# Fitting a nanobody to a META domain protein

The target is a META domain-containing protein from Dyadobacter, and the sequence used here may be just one domain of it. The binding site lies mostly across a set of beta strands, bordered by loops and a short helical patch.

Target sequence: MLTLALANLSCRQEASLQRDLELTGSWKLESIVEDNVQMPATNNQLVTSMVFKDKGELEARTASNFISGYYETGQQNTMQIAGGGTQRTETAWGERFINALPAIDHYELKPDRLILYYQNTNQLIFSRMIQ

Starting nanobody: QVQLQESGGGLVQAGGSLRLSCAASGRTDGINIMGWFRQAPGTEREFVAAINWGSGGAYYADSVKGRFTISIDKAKNTVYLQMNSLKPEDTAVYYCAAKAISSSGTSTQYWGQGTQVTVSS

Predicted complex (target, then binder):
Amino acid sequence: MLTLALANLSCRQEASLQRDLELTGSWKLESIVEDNVQMPATNNQLVTSMVFKDKGELEARTASNFISGYYETGQQNTMQIAGGGTQRTETAWGERFINALPAIDHYELKPDRLILYYQNTNQLIFSRMIQ
Amino acid sequence: QVQLQESGGGLVQAGGSLRLSCAASGRTDGINIMGWFRQAPGTEREFVAAINWGSGGAYYADSVKGRFTISIDKAKNTVYLQMNSLKPEDTAVYYCAAKAISSSGTSTQYWGQGTQVTVSS
Repeated sequence: MLTLALANLSCRQEASLQRDLELTGSWKLESIVEDNVQMPATNNQLVTSMVFKDKGELEARTASNFISGYYETGQQNTMQIAGGGTQRTETAWGERFINALPAIDHYELKPDRLILYYQNTNQLIFSRMIQ
Repeated sequence: QVQLQESGGGLVQAGGSLRLSCAASGRTDGINIMGWFRQAPGTEREFVAAINWGSGGAYYADSVKGRFTISIDKAKNTVYLQMNSLKPEDTAVYYCAAKAISSSGTSTQYWGQGTQVTVSS
């Protein structure tokens, strides 16, 4: 009786922790795909990132701007994002990133890769930031 | 294509309450999320609260949880922010935001012009 209860609890707890850790954390934008054209991030001048926090808060950064907002996820990897921030002048790269955020509708997640989809097949492709 | 008009800001003593309203007009049939952001002088604009228009699910920044409540009146296309137990650090311009699907099918975020909230100690 007690042994079965302990084994059950341990399995559920480990699975829940793994899922939470996979999306939350810091992600560096590696490339943008628009209309089937992949635009890789250029050198270190364009450090664009997102942080997914617990309980639906998020932050996003470009070289010029900071965005505070929220996200929610749902069944079949659906996602919604809304945010607001500073309005300093952007490069074309930063502008594409910021304009994509409210249009994101689903995601694909692997341990070191996050893809956020917007406007049909357009993509923001991230790698996990390693400290 | 979505216009947002905030109201209800003002001056209030610490510990007091205010209720902000934001009425949406124009092409409102595509609104799926409404919410509030704020910006104090010399700071970044920050998220305060949002509500999913369909589900009624509400989300809050940690700094306002337990003190602020967001709600909607769908018949009036209006979102409210009830702000209780106000603190001087809540002093800011509060902006309404709406996320909506445009005529082109693209989801876009719209902003109001802001309403000042000042909390005196």

Residues are numbered sequentially along each chain, without an antibody numbering scheme. All structures and changes in binding are computed predictions, with no measurement to confirm them.

At the start, the nanobody's framework lies against the target's Ser68, Gly69 and Gly83 to Gly85. Its CDR1 and CDR2 loops meet the target's Tyr70, Glu72 and Gln80, while CDR3 reaches Pro102. Every swap is made in the nanobody, and each variant is compared with the parent sequence, the best design up to that point.

## The loops around Tyr70 and Pro102

What does Ala50Pro/Tyr59Glu/Lys99Phe do? In CDR2, Ala50 rests on the target's Tyr70, and Tyr59 packs against Tyr70 and Glu72, hydrogen bonding to the latter. Lys99 in CDR3 lies against the target's Pro102 and bonds to its backbone. The variant ranks worse, and no reliable complex emerges. Proline could distort the backbone, glutamate could repel Glu72, and phenylalanine could crowd the interface, but these effects cannot be separated.

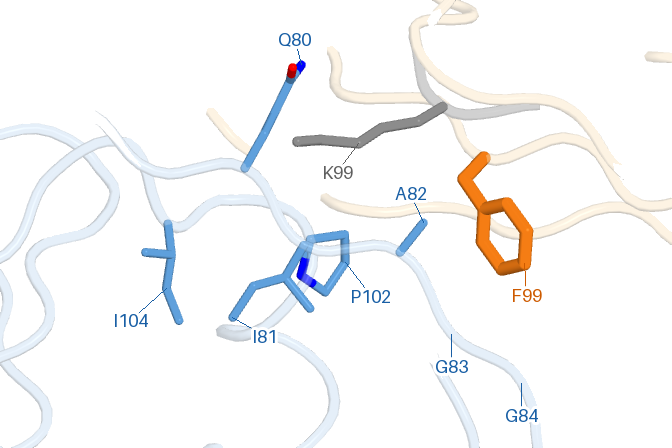
Lys99Phe near the target's Gln80, Ala82 and Pro102, with the old side chain in gray, the new one in orange and target residues in blue. Each close-up shows one of several predicted models, with close polar atoms joined by dashes; a bond that most other predictions lack is treated as absent in the text.

How does Ile33Met fare in CDR1, where isoleucine touches the target's Tyr70 and Gln80? It ranks better and becomes the parent sequence. Methionine keeps only the Tyr70 contact, so the contacts alone do not explain the gain. Its flexible, unbranched chain may settle more comfortably against the ring.

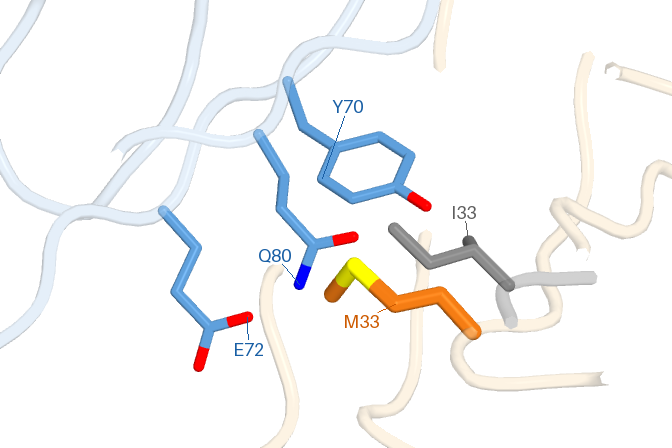
Ile33Met with the target's Tyr70, Glu72 and Gln80.

What happens with Gly57Arg/Ile101Arg/Ser107Lys? The nanobody's Gly57 in CDR2 and Ile101 in CDR3 have no consistent partners, while Ser107 in CDR3 hydrogen bonds to the backbone of the target's Pro102. This variant ranks far better, and all three swaps carry forward. Neither arginine makes a lasting contact in this model, Lys107 only grazes the target from Pro102 to Asp105, and framework Phe47 gains contact with the target's Glu57. Added positive charge may suit a site containing Glu57, Glu72 and Asp105, though no single swap can take the credit.

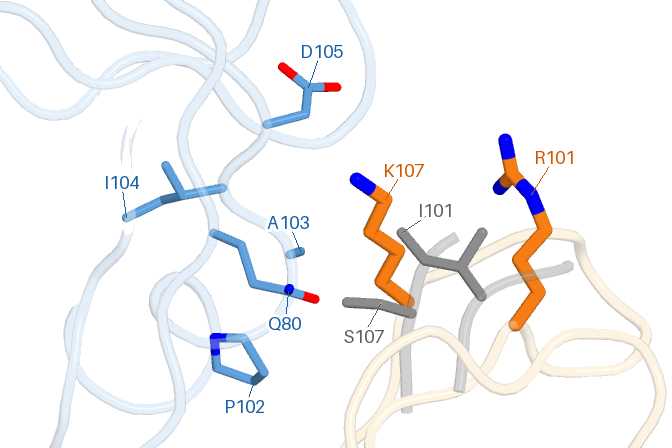
Ser107Lys and Ile101Arg beside the target's Gln80 and Pro102 to Asp105.

Where does Asn32Asp/Lys99His/Thr106Ala land? Asn32 in CDR1 brushes the target's Gln80, and Thr106 in CDR3 leans on Gln119. Lys99 now bonds to the backbones of the target's Ile81 and Pro102 and packs against Ala82 and Pro102. The result ranks far worse. Asp32 still skims Gln80, His99 holds only Pro102, and Ala106 loses its partner. Lys107 gains contact with the target's Ala103, but CDR2 gives up some packing on Tyr70 and Glu72. The cost may be spread across these losses.

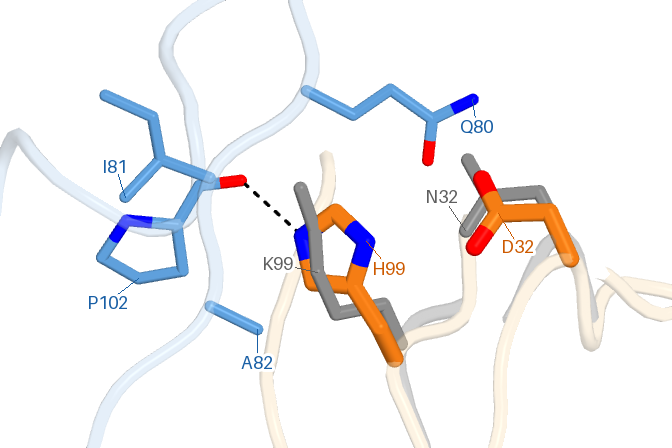
Lys99His and Asn32Asp near the target's Gln80, Ile81, Ala82 and Pro102.

## Gln119 and the strand surface

What about Thr106Tyr, which puts a ring where threonine meets the target's Gln119? The variant ranks far worse. Tyrosine still touches Gln119, while framework Asp62 loses a backbone hydrogen bond with the target's Glu57. The local contacts explain little, though the larger residue might shift how the nanobody sits.

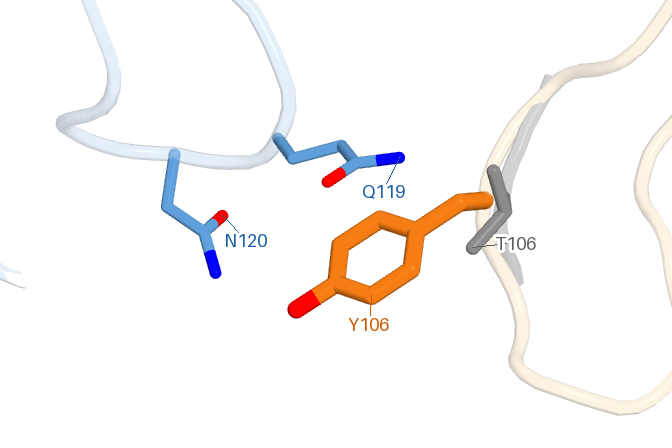
Thr106Tyr with the target's Gln119 and Asn120.

How does the reversal Met33Ile compare, with methionine currently resting on the target's Tyr70? It ranks far worse. Isoleucine touches both Tyr70 and Gln80, but the nanobody's Phe47 and Asp62 lose their contacts with the target's Glu57, and Asn52 stops packing on Glu72. The branched side chain may gain a local contact at the expense of the wider fit.

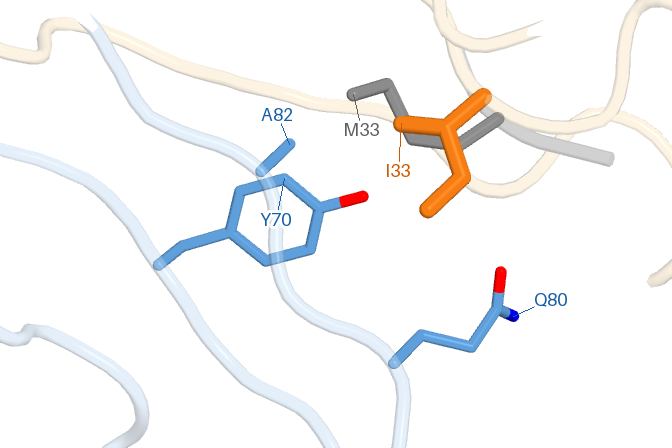
Met33Ile among the target's Tyr70, Gln80 and Ala82.

What follows from Tyr59Asn, at a position that packs against the target's Tyr70 and Glu72? This one ranks far worse. Asparagine keeps only Tyr70. The nanobody's Arg57 forms a salt bridge with Glu72 and Met33 reaches Gln80, yet these gains apparently cannot replace a broad ring spanning two target residues.

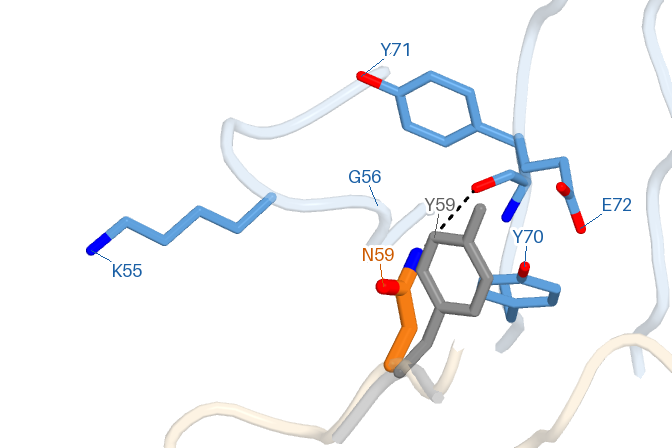
Tyr59Asn beside the target's Tyr70, Tyr71 and Glu72.

What does Ala50Leu make of alanine's contact with the target's Tyr70? It ranks far worse, and the model cannot place the nanobody with confidence. Alanine's methyl group already reaches the ring, so there is probably little room for more.

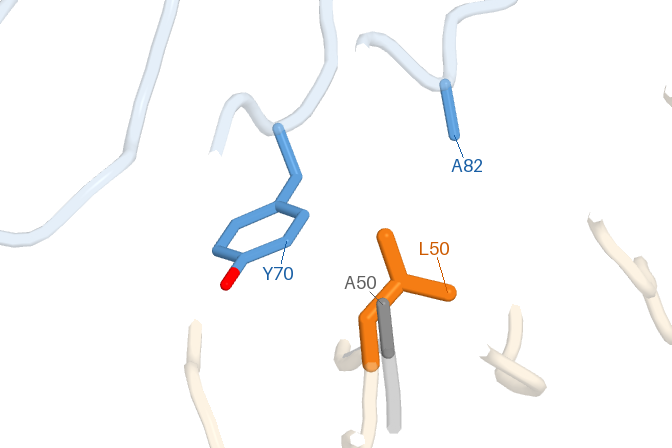
Ala50Leu with the target's Tyr70 and Ala82.

How does Thr106Asp play out where threonine touches the target's Gln119? The swap ranks far worse. Aspartate finds no stable partner. Framework Phe37 picks up the target's Tyr70 but leaves Gly84, Arg45 leaves Gly85, and Tyr59 leaves Tyr70. That pattern suggests a shift of the whole nanobody, perhaps because threonine's particular shape helps seat CDR3.

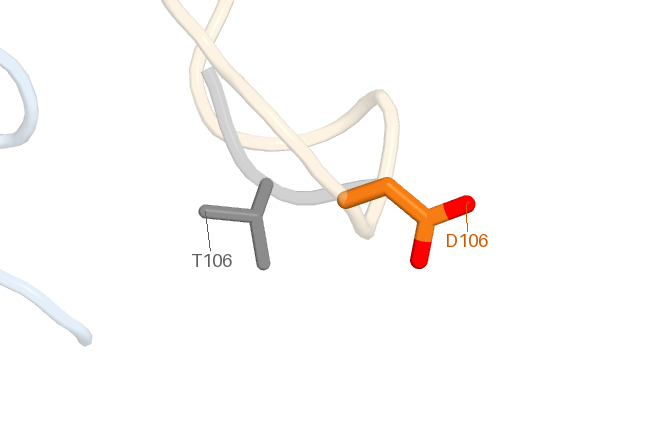
Thr106Asp, with the old binder overlaid on the new pose and no target residue near enough to draw.

## The region between Gln80 and Asp105

What comes of Lys99Val? Lysine bonds to the backbones of the target's Ile81 and Pro102 and lies against Ala82 and Pro102. The variant ranks better, so valine joins the parent sequence. It gives up the hydrogen bonds and packs against Gln80 and Pro102. The nanobody's Met33 now also reaches the target's Gln80 and Ala82, and Lys107 hydrogen bonds to Gln80. A compact nonpolar residue probably lets its neighbors close in and avoids the cost of partly burying a charge.

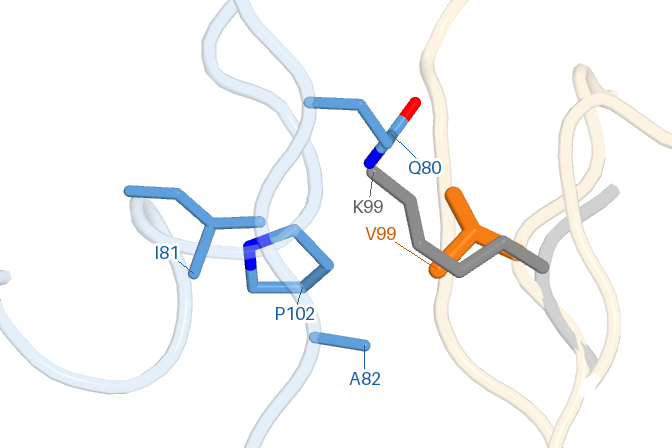
Lys99Val among the target's Gln80, Ile81, Ala82 and Pro102.

How does Asn52Trp/Tyr59Arg/Lys107Leu compare? Asn52 in CDR2 packs and hydrogen bonds with the target's Glu72, and Tyr59 covers Tyr70 and Glu72. Lys107 now packs against Gln80 and Ala103, bonds to Gln80 and the Ile104 backbone, and forms a salt bridge with Asp105. The combination ranks far worse.

Trp52 keeps the Glu72 contacts and adds Gln80, but Arg59 holds only Tyr70, and Leu107 makes just glancing contact. Elsewhere, gains such as a salt bridge from the nanobody's Arg57 to Glu72 come with lost packing by Phe47 and Val99. Losing lysine's polar network is a plausible cause, though it is not tested alone.

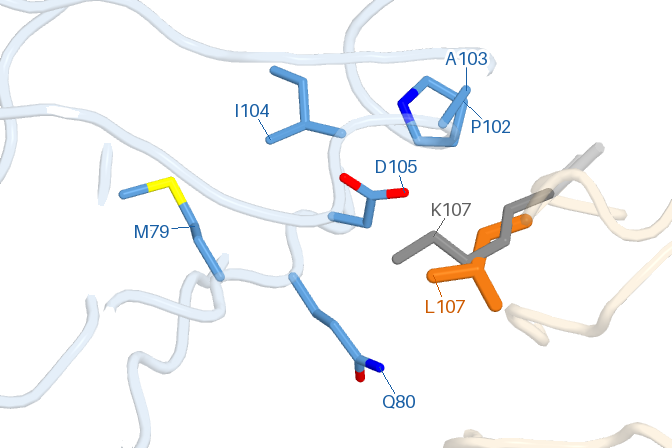
Lys107Leu near the target's Gln80, Ala103, Ile104 and Asp105.

Does Asn32Lys matter, given that asparagine now hydrogen bonds to the target's Gln80? It ranks about the same, and the parent sequence stays. Lysine only brushes Gln80, which suggests that the bond contributes little or that the added charge offsets its loss.

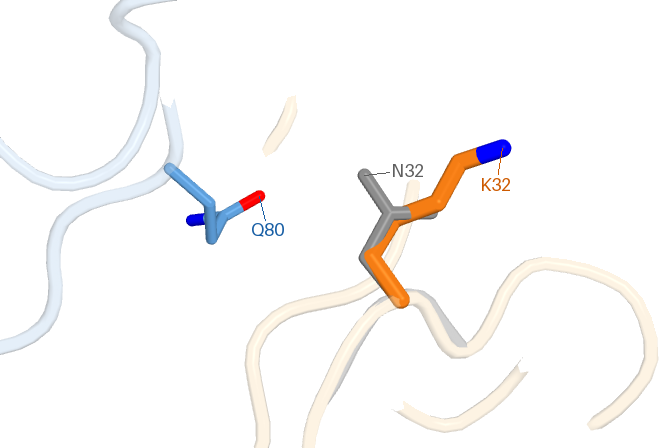
Asn32Lys beside the target's Gln80.

What is the effect of Val99Glu, where valine sits against the target's Gln80 and Pro102? It ranks far worse, with no dependable binding arrangement. Glutamate would probably be partly buried here and, unlike lysine, cannot donate hydrogen bonds to the nearby backbone carbonyls.

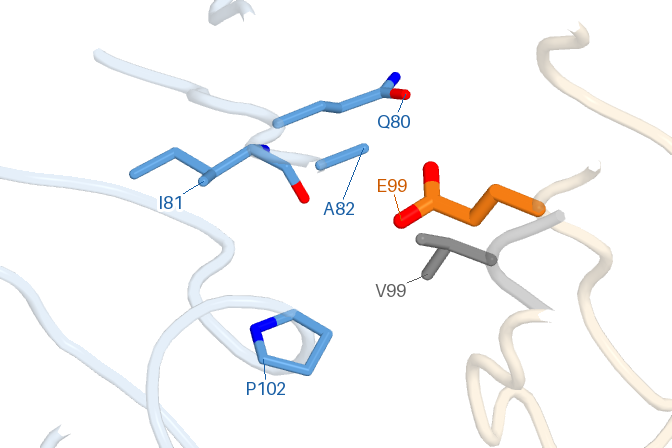
Val99Glu with the target's Gln80, Ile81, Ala82 and Pro102.

Where does Ala50Thr/Tyr59Arg/Lys107Phe stand? Ala50 touches the target's Tyr70, Tyr59 spans Tyr70 and Glu72, and Lys107 links Gln80 with the stretch from Ala103 to Asp105. The variant ranks far worse and yields no trustworthy complex. Crowding at position 50, loss of the ring at 59 and loss of the charge at 107 could each contribute.

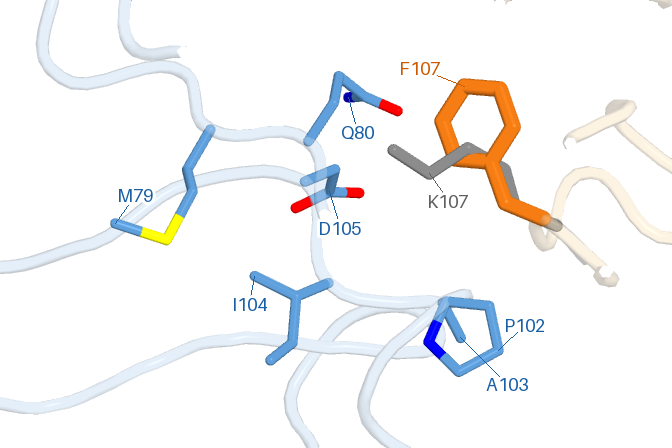
Lys107Phe near the target's Gln80 and Pro102 to Asp105.

## The Tyr70 and Glu72 face

What does Tyr59His do to tyrosine's packing on the target's Tyr70 and Glu72? It ranks worse. Histidine packs against Tyr70 and hydrogen bonds to it but misses Glu72, and the nanobody's Asp62 loses its backbone bond with the target's Glu57. The smaller ring seems to replace only part of tyrosine's coverage.

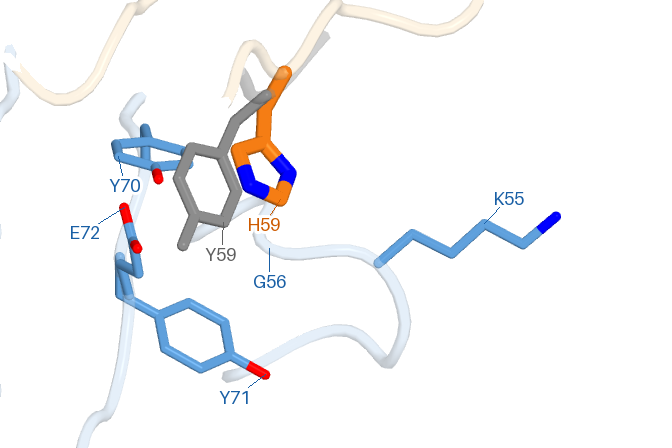
Tyr59His beside the target's Tyr70, Tyr71 and Glu72.

How does Met33Ile fare with Val99 in place, now that methionine touches the target's Tyr70, Gln80 and Ala82? Here it ranks worse. Isoleucine keeps Tyr70 and Gln80 but loses Ala82, consistent with methionine's longer, more adaptable chain fitting this space.

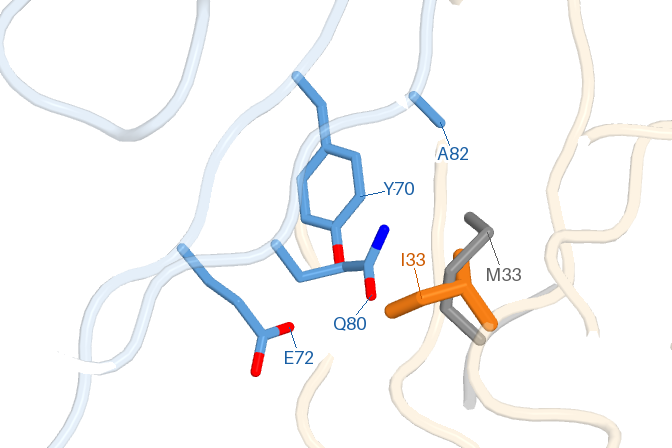
Met33Ile with the target's Tyr70, Glu72, Gln80 and Ala82.

What happens with Asn52Asp, where asparagine packs against and hydrogen bonds to the target's Glu72? The swap ranks far worse, and the nanobody's placement becomes uncertain. Aspartate has nearly the same shape, but it replaces a hydrogen bond donor with a negative charge that likely repels Glu72.

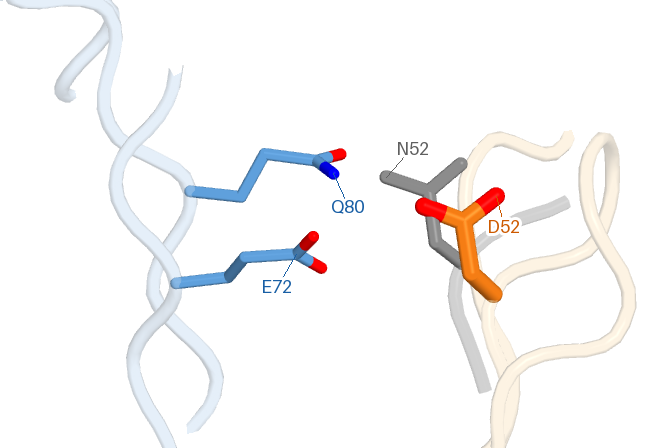
Asn52Asp near the target's Glu72 and Gln80.

How does Met33Phe/Ser102Thr/Thr106Asn turn out? Met33 lies against the target's Tyr70, Gln80 and Ala82, Thr106 meets Gln119, and the nanobody's Ser102 in CDR3 has no regular partner. The variant ranks worse. Phe33 trades Ala82 for Glu72, Thr102 stays free, and Asn106 keeps Gln119. Lys107 gains a bond to the target's Met79 backbone, but Asn32 loses its bond to Gln80, Phe37 leaves Ala82, and Val99 leaves Pro102. The rigid ring may unsettle this cluster, though the swaps are not tested separately.

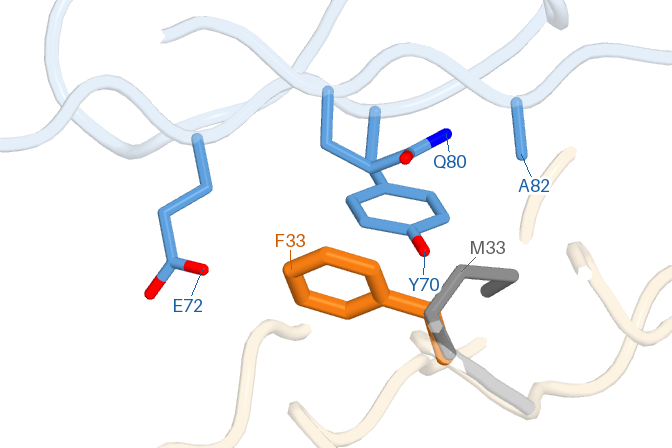
Met33Phe among the target's Tyr70, Glu72, Gln80 and Ala82.

## What this target wants

The best design overall carries Ile33Met/Gly57Arg/Lys99Val/Ile101Arg/Ser107Lys. It ranks far better than the start, and its interface is predicted with confidence.

Final nanobody: QVQLQESGGGLVQAGGSLRLSCAASGRTDGINMMGWFRQAPGTEREFVAAINWGSGRAYYADSVKGRFTISIDKAKNTVYLQMNSLKPEDTAVYYCAAVARSSSGTKTQYWGQGTQVTVSS

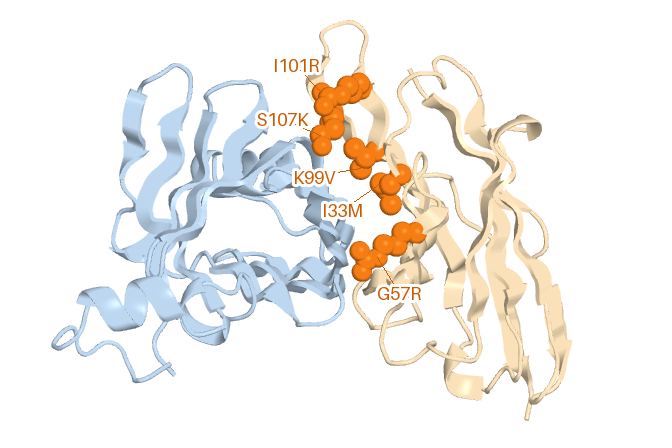
The whole final complex, with the target in pale blue, the binder in pale orange and the side chains that differ from the start as orange spheres.

The predictions favor close nonpolar packing in the center. On the nanobody, that means small Ala50 against the target's Tyr70, flexible Met33 across Tyr70, Gln80 and Ala82, and compact Val99 between Gln80 and Pro102. The broad ring of Tyr59 spans the target's Tyr70 and Glu72, while Asn52 supplies a neutral hydrogen bond donor for Glu72. Framework Phe37, Phe47 and Trp111 cover the target's glycine-rich strands, although they are never varied.

Toward the edge, the predictions favor positive charge. The nanobody's Arg101 and Lys107 both form salt bridges with the target's Asp105 in the final model, but they arrive together with Arg57, so their separate contributions are unknown. Thr106 appears best left against the target's Gln119, while position 32 tolerates lysine.

For predicted binding, the things to avoid are bulk at nanobody position 50, isoleucine at 33, smaller side chains at 59, acids at 52, 99 or 106, and tyrosine at 106. Nonpolar replacements for Lys107 also look unfavorable, though that evidence comes only from combined swaps.